Mutating an antibody Fv against endoribonuclease L-PSP

The target is endoribonuclease L-PSP from the Terrabacteria group.

Target sequence: MVAELKSVGPYSLYRWAGDLLFISGQLPINPHTGLLEEGFKDQCARSLSNIQTILEGEGLTLNDIVKLTVLVDDLEDFNEVNEVFEEVFDQPYPSRSTFEAARLPKDALIEIEAIAIKS

Starting Fv, with VH and VL each numbered sequentially: VH: QVQLKESGPGILQPSQTLSLTCSFSGFSSSSLNLAASWIRQPSGKGLEWLAHIIWIDINTYNPSLKSRLKISKDTSNNQVFLKITSVDTADTATYYCVQKAFAYWGQGTSVTVSS VL: DIVLTQSPGSLAVSLGQRATISCRASESLSSIGDNYLHWYQQKPGQPPKLLIYRASNRASGIPDRFSGSGSRTDFTLTINPVEADDVATYYCQQRFRYPYTFGAGTKLEIK

A model of the two together, with the target as the first chain:
Amino acid sequence: MVAELKSVGPYSLYRWAGDLLFISGQLPINPHTGLLEEGFKDQCARSLSNIQTILEGEGLTLNDIVKLTVLVDDLEDFNEVNEVFEEVFDQPYPSRSTFEAARLPKDALIEIEAIAIKS
Amino acid sequence: QVQLKESGPGILQPSQTLSLTCSFSGFSSSSLNLAASWIRQPSGKGLEWLAHIIWIDINTYNPSLKSRLKISKDTSNNQVFLKITSVDTADTATYYCVQKAFAYWGQGTSVTVSS
Amino acid sequence: DIVLTQSPGSLAVSLGQRATISCRASESLSSIGDNYLHWYQQKPGQPPKLLIYRASNRASGIPDRFSGSGSRTDFTLTINPVEADDVATYYCQQRFRYPYTFGAGTKLEIK
Repeated sequence: MVAELKSVGPYSLYRWAGDLLFISGQLPINPHTGLLEEGFKDQCARSLSNIQTILEGEGLTLNDIVKLTVLVDDLEDFNEVNEVFEEVFDQPYPSRSTFEAARLPKDALIEIEAIAIKS
Repeated sequence: QVQLKESGPGILQPSQTLSLTCSFSGFSSSSLNLAASWIRQPSGKGLEWLAHIIWIDINTYNPSLKSRLKISKDTSNNQVFLKITSVDTADTATYYCVQKAFAYWGQGTSVTVSS
Repeated sequence: DIVLTQSPGSLAVSLGQRATISCRASESLSSIGDNYLHWYQQKPGQPPKLLIYRASNRASGIPDRFSGSGSRTDFTLTINPVEADDVATYYCQQRFRYPYTFGAGTKLEIK
């Protein structure tokens, strides 16, 4: 049985606005263990996998993402974000902003939020 | 130049577990990102996608076969694995591993399940 | 599952003529102006080879006599002019939703 993603505070996991789906920033928490993945690339892939799970629950796929915002603890990991995205996404890639945050919740190395569209 | 090579048992008996290995070579600094799919093709027939793996425990299976499939990888040895439990003659096919938006295909490995 | 229906099942074409192969999807493969339908060529004893990705983009090294068109549910692979080396089976594939699926194939022969 697969554990369900849930919000852990006073915010929605996601909200619809017309055809747009706004997905809250996803920490790289493994939904089966409740723990952060170890290492940057594993965290990056897990945050995207958590986004994918939310999308699939609403009948969407990663191909429906129009915008990603990628928050990293250290921008020296920028090339590793690119490596993970090349493996996870088919072209065309979503539009993207990537920048360094002073500190992320639970001392995560990355957090990713998404905006998707129902076509 | 990236190359993929499948290996497997060739011949199995029904009810056994089919174990397949995809070995990657010609990869350099990005070898730790061994995202890959497995595809099969019975002789003279069409193509069937089986599974995809991005990272350990981040994978997707064809729902029609999900209960019998296990995909995994070993980044230390640049390998991706597929197991299919409880095989029967319908599992006889050529098995391919593929990478990079299905642009890179291995040569394929023939598997026969004979009674 | 998204079903892809190819037509015709087989096709015989004279050298130098145009071959047209159709692929119809059971639901739209379009999102944000892109169509997630791909075409492959497979010769006997060989793995499939990517020809066209995302409906209309030729893969690296593919001659411009191969072209793809279509959107949403209706897609076409065109080979013009047909050459002897084009004898193969052609498959469409969608990678829009899991499970990824293929059409049943179209066998091209020279008459």

Every structure and every effect on binding described here is a computational prediction, and none has been measured.

1. We begin with VH N33L in CDR-H1, where the asparagine has no persistent contact with the target. The result is a predicted loss, so the starting Fv remains the incumbent. The variant cannot be placed on the target with confidence, and the contacts offer no explanation. The asparagine may help to shape its own loop.

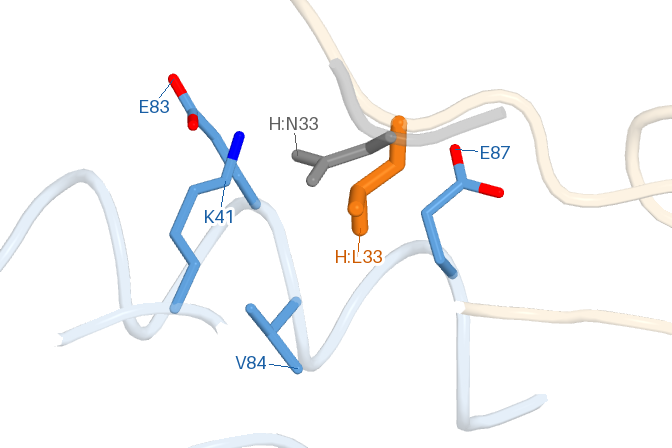
VH N33L near target K41, E83, V84 and E87, with the old side chain in gray, the new one in orange and the target's residues in blue. Dashes in these pictures mark polar contacts in a single prediction; the description keeps to bonds found in a majority of the models.

2. VH I58N replaces a CDR-H2 isoleucine that lies against helical target residues A45, R46 and S49. Against the incumbent, this is a predicted loss. The asparagine hydrogen-bonds to S49 but no longer covers A45 or R46. Elsewhere, VH W55 leaves target K41, and VL S31 and VL F96 lose hydrogen bonds to target N63. Broad nonpolar cover of this helix seems to be worth more than a local polar bond.

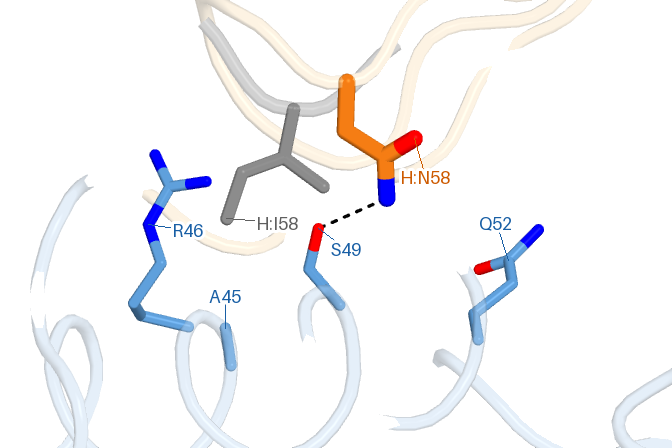
VH I58N with target A45, R46, S49 and Q52.

3. In CDR-H3, VH A101H changes an alanine that only grazes target D90. This brings a predicted gain, and the design becomes the incumbent. The histidine rests against target F89 and D90 and hydrogen-bonds to the backbone of E86 and F89, where a helix gives way to a loop. Helix ends often expose carbonyl groups, and the imidazole probably has the reach and polarity to satisfy them, as a methyl group cannot.

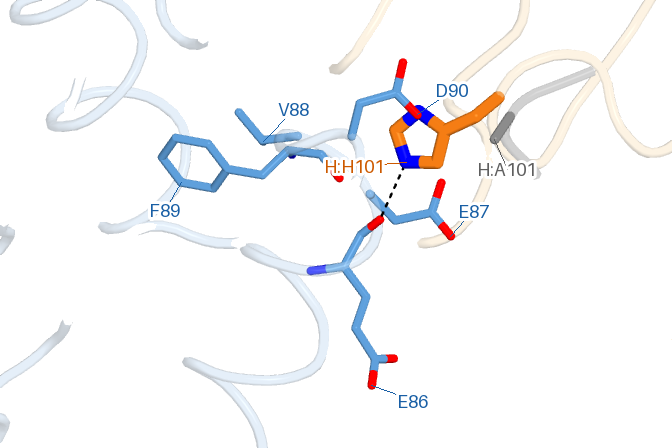
VH A101H with target residues E86 through D90.

4. VH A35D alters a CDR-H1 alanine in light contact with the helical target residue E87. A predicted loss follows. The new residue hydrogen-bonds to E87 through its own backbone, while the backbone bond from VL F96 to target N63 disappears. The likely problem is a carboxylate placed beside a glutamate, a repulsion that the added bond does not repay.

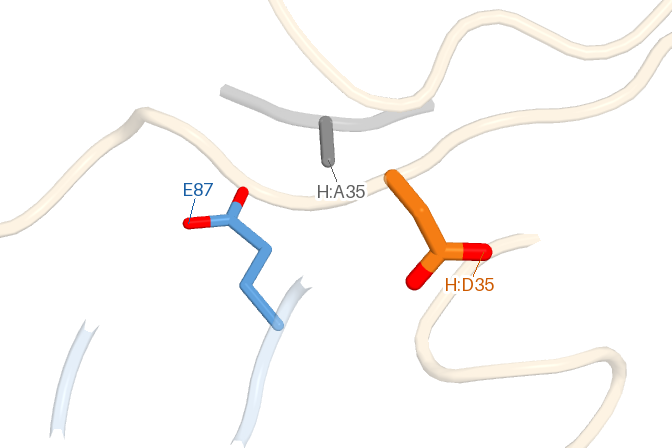
VH A35D with target E87.

5. Next is VL R97I in CDR-L3, where the incumbent's arginine just brushes the target loop at G59 and T61. The design registers a predicted loss. Isoleucine sits against T61 but has no contact with G59. The arginine bonds to the G59 backbone in the starting model, so its long, polar side chain may contribute more than its faint contact here suggests.

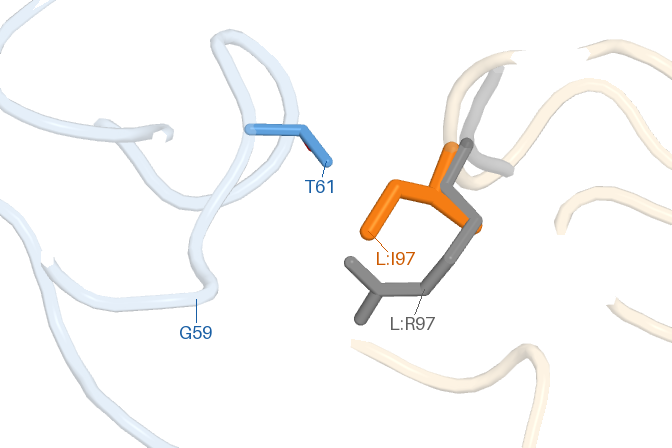
VL R97I with target G59 and T61.

6. VH L32D replaces a CDR-H1 leucine that makes no lasting contact with the target. Predicted binding is essentially unchanged, and the incumbent stays. The aspartate does form a salt bridge with target K41. An exposed ion pair often does little more than repay the cost of displacing water, and the nearby target D42 may offset it further.

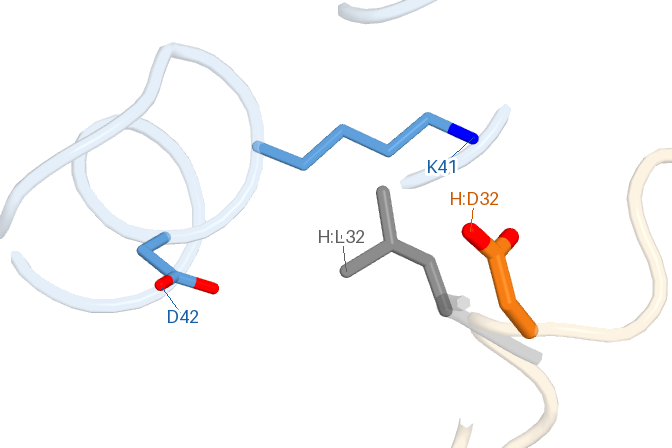
VH L32D with target K41 and D42.

7. VL F96W enlarges a CDR-L3 residue whose contact with the target is a backbone hydrogen bond to N63. The outcome is a large predicted loss. Tryptophan keeps that bond and lies against N63, but its neighbours rearrange. VL S31 trades its bonds to target N63 and D64 for target S119, VL I32 comes off D64, and VL R97 pairs with D64 instead. The bulky indole appears to disturb the way CDR-L1 sits on this patch.

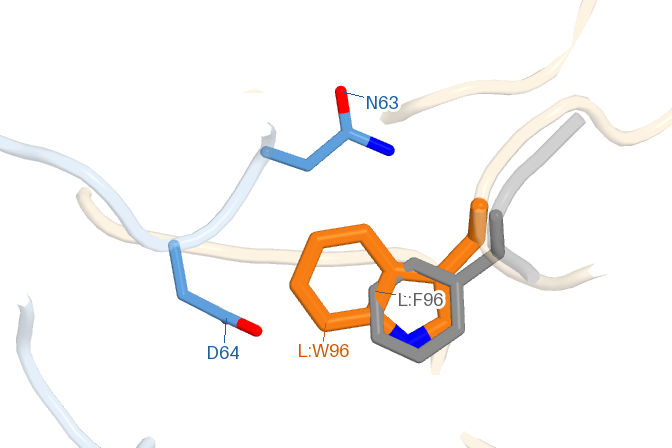
VL F96W with target N63 and D64.

8. With VL R97M we return to the arginine that skims target G59 and T61. Here the predicted loss is large, and no reliable binding geometry emerges. Methionine offers length and flexibility but lacks the guanidinium group. Taken with design 5, this suggests that charge or hydrogen bonding matters here, perhaps because the target is acidic, although the contacts do not explain why methionine fares worse than isoleucine.

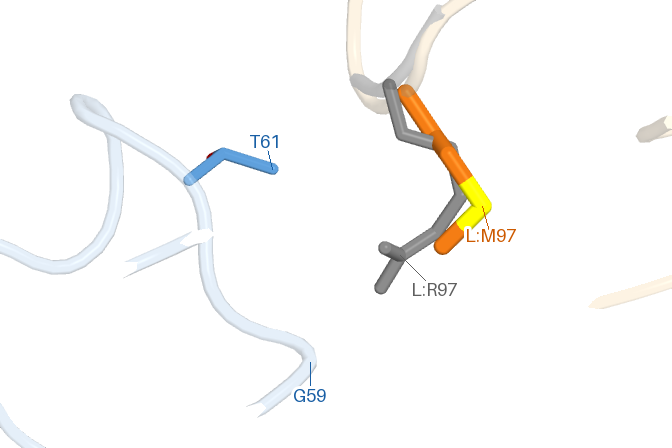
VL R97M laid onto the earlier design's pose, with target G59 and T61.

9. VH H101I replaces the CDR-H3 histidine that bonds to the backbone of target E86 and F89 and rests on F89 and D90. It produces a large predicted loss. Isoleucine retains only the contact with D90, and its side chain cannot form hydrogen bonds. Since histidine outperforms both alanine and isoleucine, the site probably rewards polar bonding to the backbone more than simple filling of space.

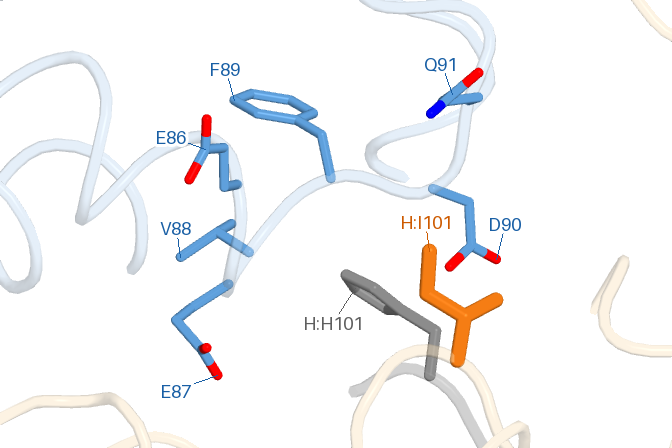
VH H101I with target residues E86 through Q91.

10. VL D34K reverses the charge of a CDR-L1 aspartate that lies against P92 in a target loop. The model returns a large predicted loss and leaves the binding position uncertain. A contact with proline does not explain such a preference. The aspartate may support the shape of CDR-L1, or lysine may be poorly tolerated in an already basic part of VL.

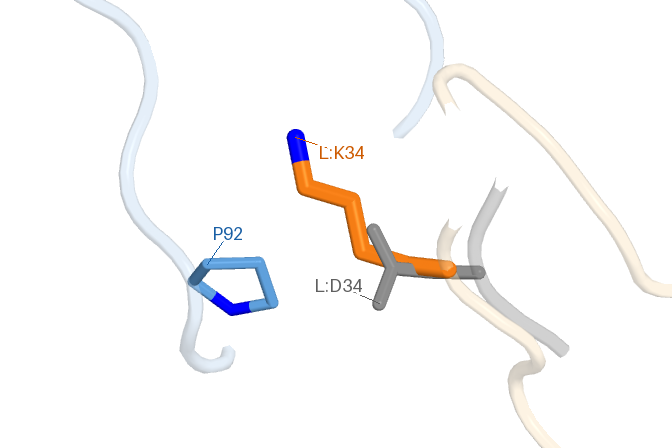
VL D34K with target P92.

11. VH I56M changes a CDR-H2 isoleucine with no regular target contact. This is a large predicted loss. Methionine does not engage the target either, but other contacts shift: VH K100 loses a salt bridge to target E87, VH H101 loses its bond to the target F89 backbone, and VL I32 leaves target D64, which now pairs with VL R97. The effect looks indirect, perhaps because the branched isoleucine braces its loop and so helps set the angle of approach.

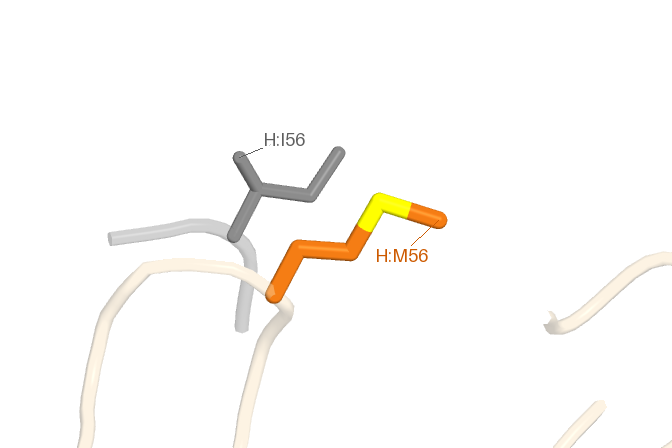
VH I56M, with no target residue close enough to be drawn.

12. In CDR-L3, VL R95N replaces an arginine that forms a salt bridge with target D90 and, through its backbone, a hydrogen bond to target N63. A large predicted loss results, with no dependable model of the complex. Asparagine is neutral and much shorter, so it cannot reproduce the ion pair. The arginine plausibly ties the D90 loop and the N63 patch to the same antibody loop.

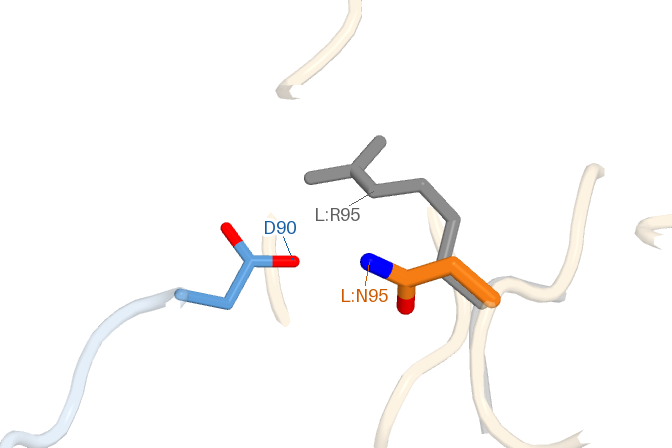
VL R95N laid onto the earlier design's pose, with target D90.

13. VL Y36K exchanges a CDR-L1 tyrosine that rests against target N63. The prediction is a large loss. The variant has no convincing placement, so its contacts cannot be read. A flexible, charged lysine is probably a poor substitute for the flat, rigid surface that the ring presents to N63.

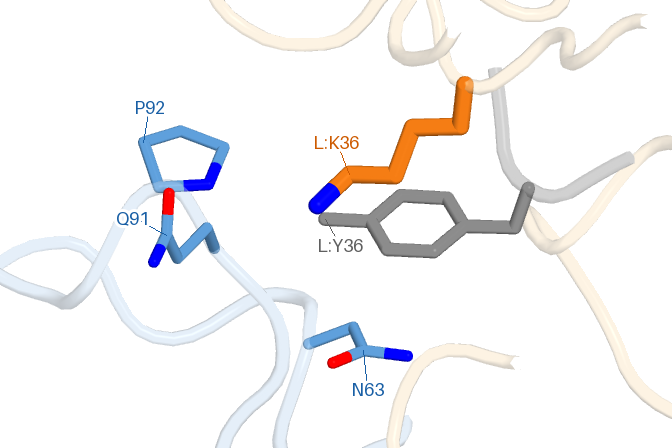
VL Y36K with target N63, Q91 and P92.

14. VL S31L changes the CDR-L1 serine that hydrogen-bonds to target D64 and to the backbone of target N63. Relative to the incumbent, there is a large predicted loss, and the docking becomes unreliable. Leucine has no hydroxyl and needs more room. It would likely crowd this polar site while leaving the serine's partners unsatisfied.

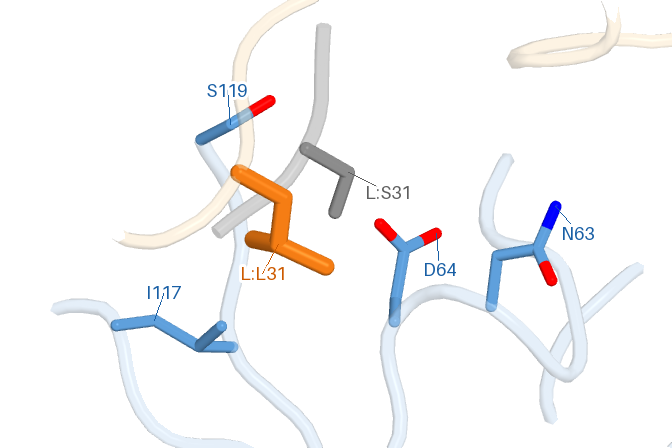
VL S31L with target N63, D64, I117 and S119.

15. VL R54N shortens a CDR-L2 arginine that lies along target Q91 and P92 and hydrogen-bonds to the Q91 backbone. The shorter residue gives a large predicted loss. Asparagine still makes the backbone bond, but the packing on Q91 and P92 is gone. The arginine's value therefore seems to include its long side chain lying across the loop, and possibly its positive charge.

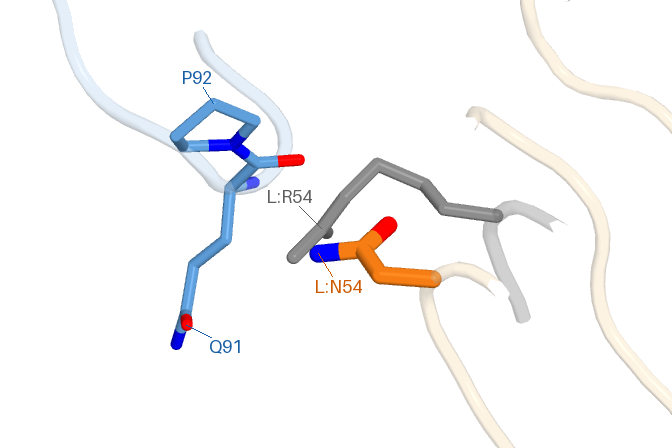
VL R54N with target Q91 and P92.

16. VL F96Y revisits the CDR-L3 phenylalanine whose backbone bonds to target N63. It yields a predicted gain and takes over as the incumbent, retaining VH A101H. Tyrosine preserves the backbone bond, settles against target N63 and D64, and adds a hydrogen bond to D64. Unlike the tryptophan of design 7, it keeps the original ring size, which probably lets its hydroxyl reach the carboxylate without displacing CDR-L1.

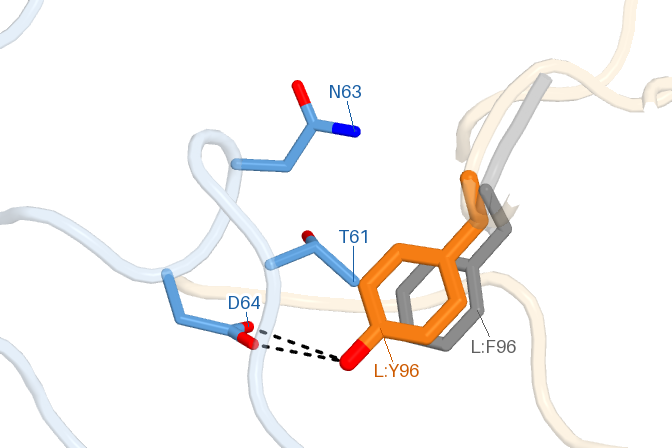
VL F96Y with target T61, N63 and D64.

17. VL I32M replaces a CDR-L1 isoleucine that sits against target D64 and the strand residues V66 and I117. The mutation is a predicted gain, making this design the incumbent. Methionine touches the same residues, so the contacts alone do not account for the improvement. Its unbranched, flexible side chain may fit the largely nonpolar patch more closely.

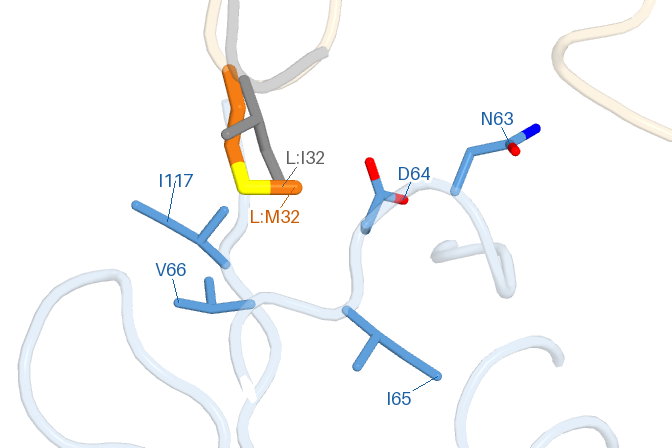
VL I32M with target N63, D64, I65, V66 and I117.

The best design overall is design 17, which carries VH A101H + VL I32M + VL F96Y. It shows a large predicted gain over the starting Fv, and its interface is modelled with confidence.

Its sequence is: VH: QVQLKESGPGILQPSQTLSLTCSFSGFSSSSLNLAASWIRQPSGKGLEWLAHIIWIDINTYNPSLKSRLKISKDTSNNQVFLKITSVDTADTATYYCVQKHFAYWGQGTSVTVSS VL: DIVLTQSPGSLAVSLGQRATISCRASESLSSMGDNYLHWYQQKPGQPPKLLIYRASNRASGIPDRFSGSGSRTDFTLTINPVEADDVATYYCQQRYRYPYTFGAGTKLEIK

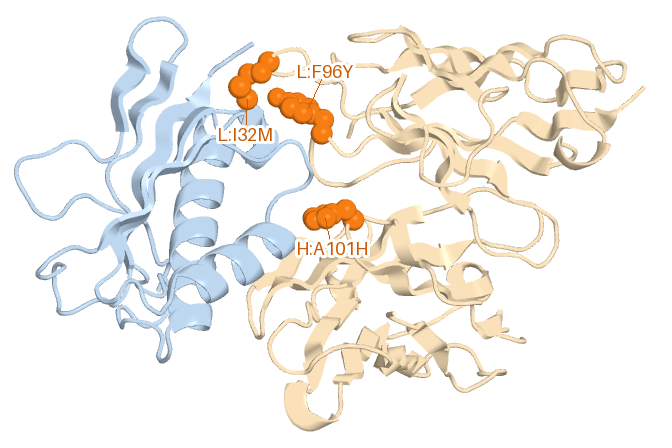
The whole final complex, with the target in pale blue, the binder in pale orange and the side chains that differ from the start as orange spheres.

Around target N63 and D64, the predictions favor closely fitted hydrogen-bonding groups: a small hydroxyl at VL S31 and tyrosine at VL Y96, supported by the ring of VL Y36. Next door, target V66 and I117 suit a flexible nonpolar side chain at VL M32. Along the target stretch from E86 to P92, they favor backbone bonding by VH H101, a positive charge at VL R95 to meet D90, and the long side chain of VL R54 across Q91 and P92. Arginine is also preferred at VL R97, beside target G59 and T61.

The target helix bearing A45, R46 and S49 is best covered by a nonpolar residue such as VH I58. In the final model, VH W55 also lies on this helix and bonds to target D42, while VH D57 pairs with target R46 despite sitting near target E37. Neither position is tested by mutation.

The predictions argue against an acid at VH A35 facing target E87, extra bulk at VL S31 or VL Y96, and lysine at VL D34 or VL Y36. They also favor keeping VH N33 and VH I56, although neither has a steady target contact. Above all, they favor mutations that improve the local fit while preserving the surrounding contacts, since a new hydrogen bond or salt bridge does not by itself bring a predicted gain.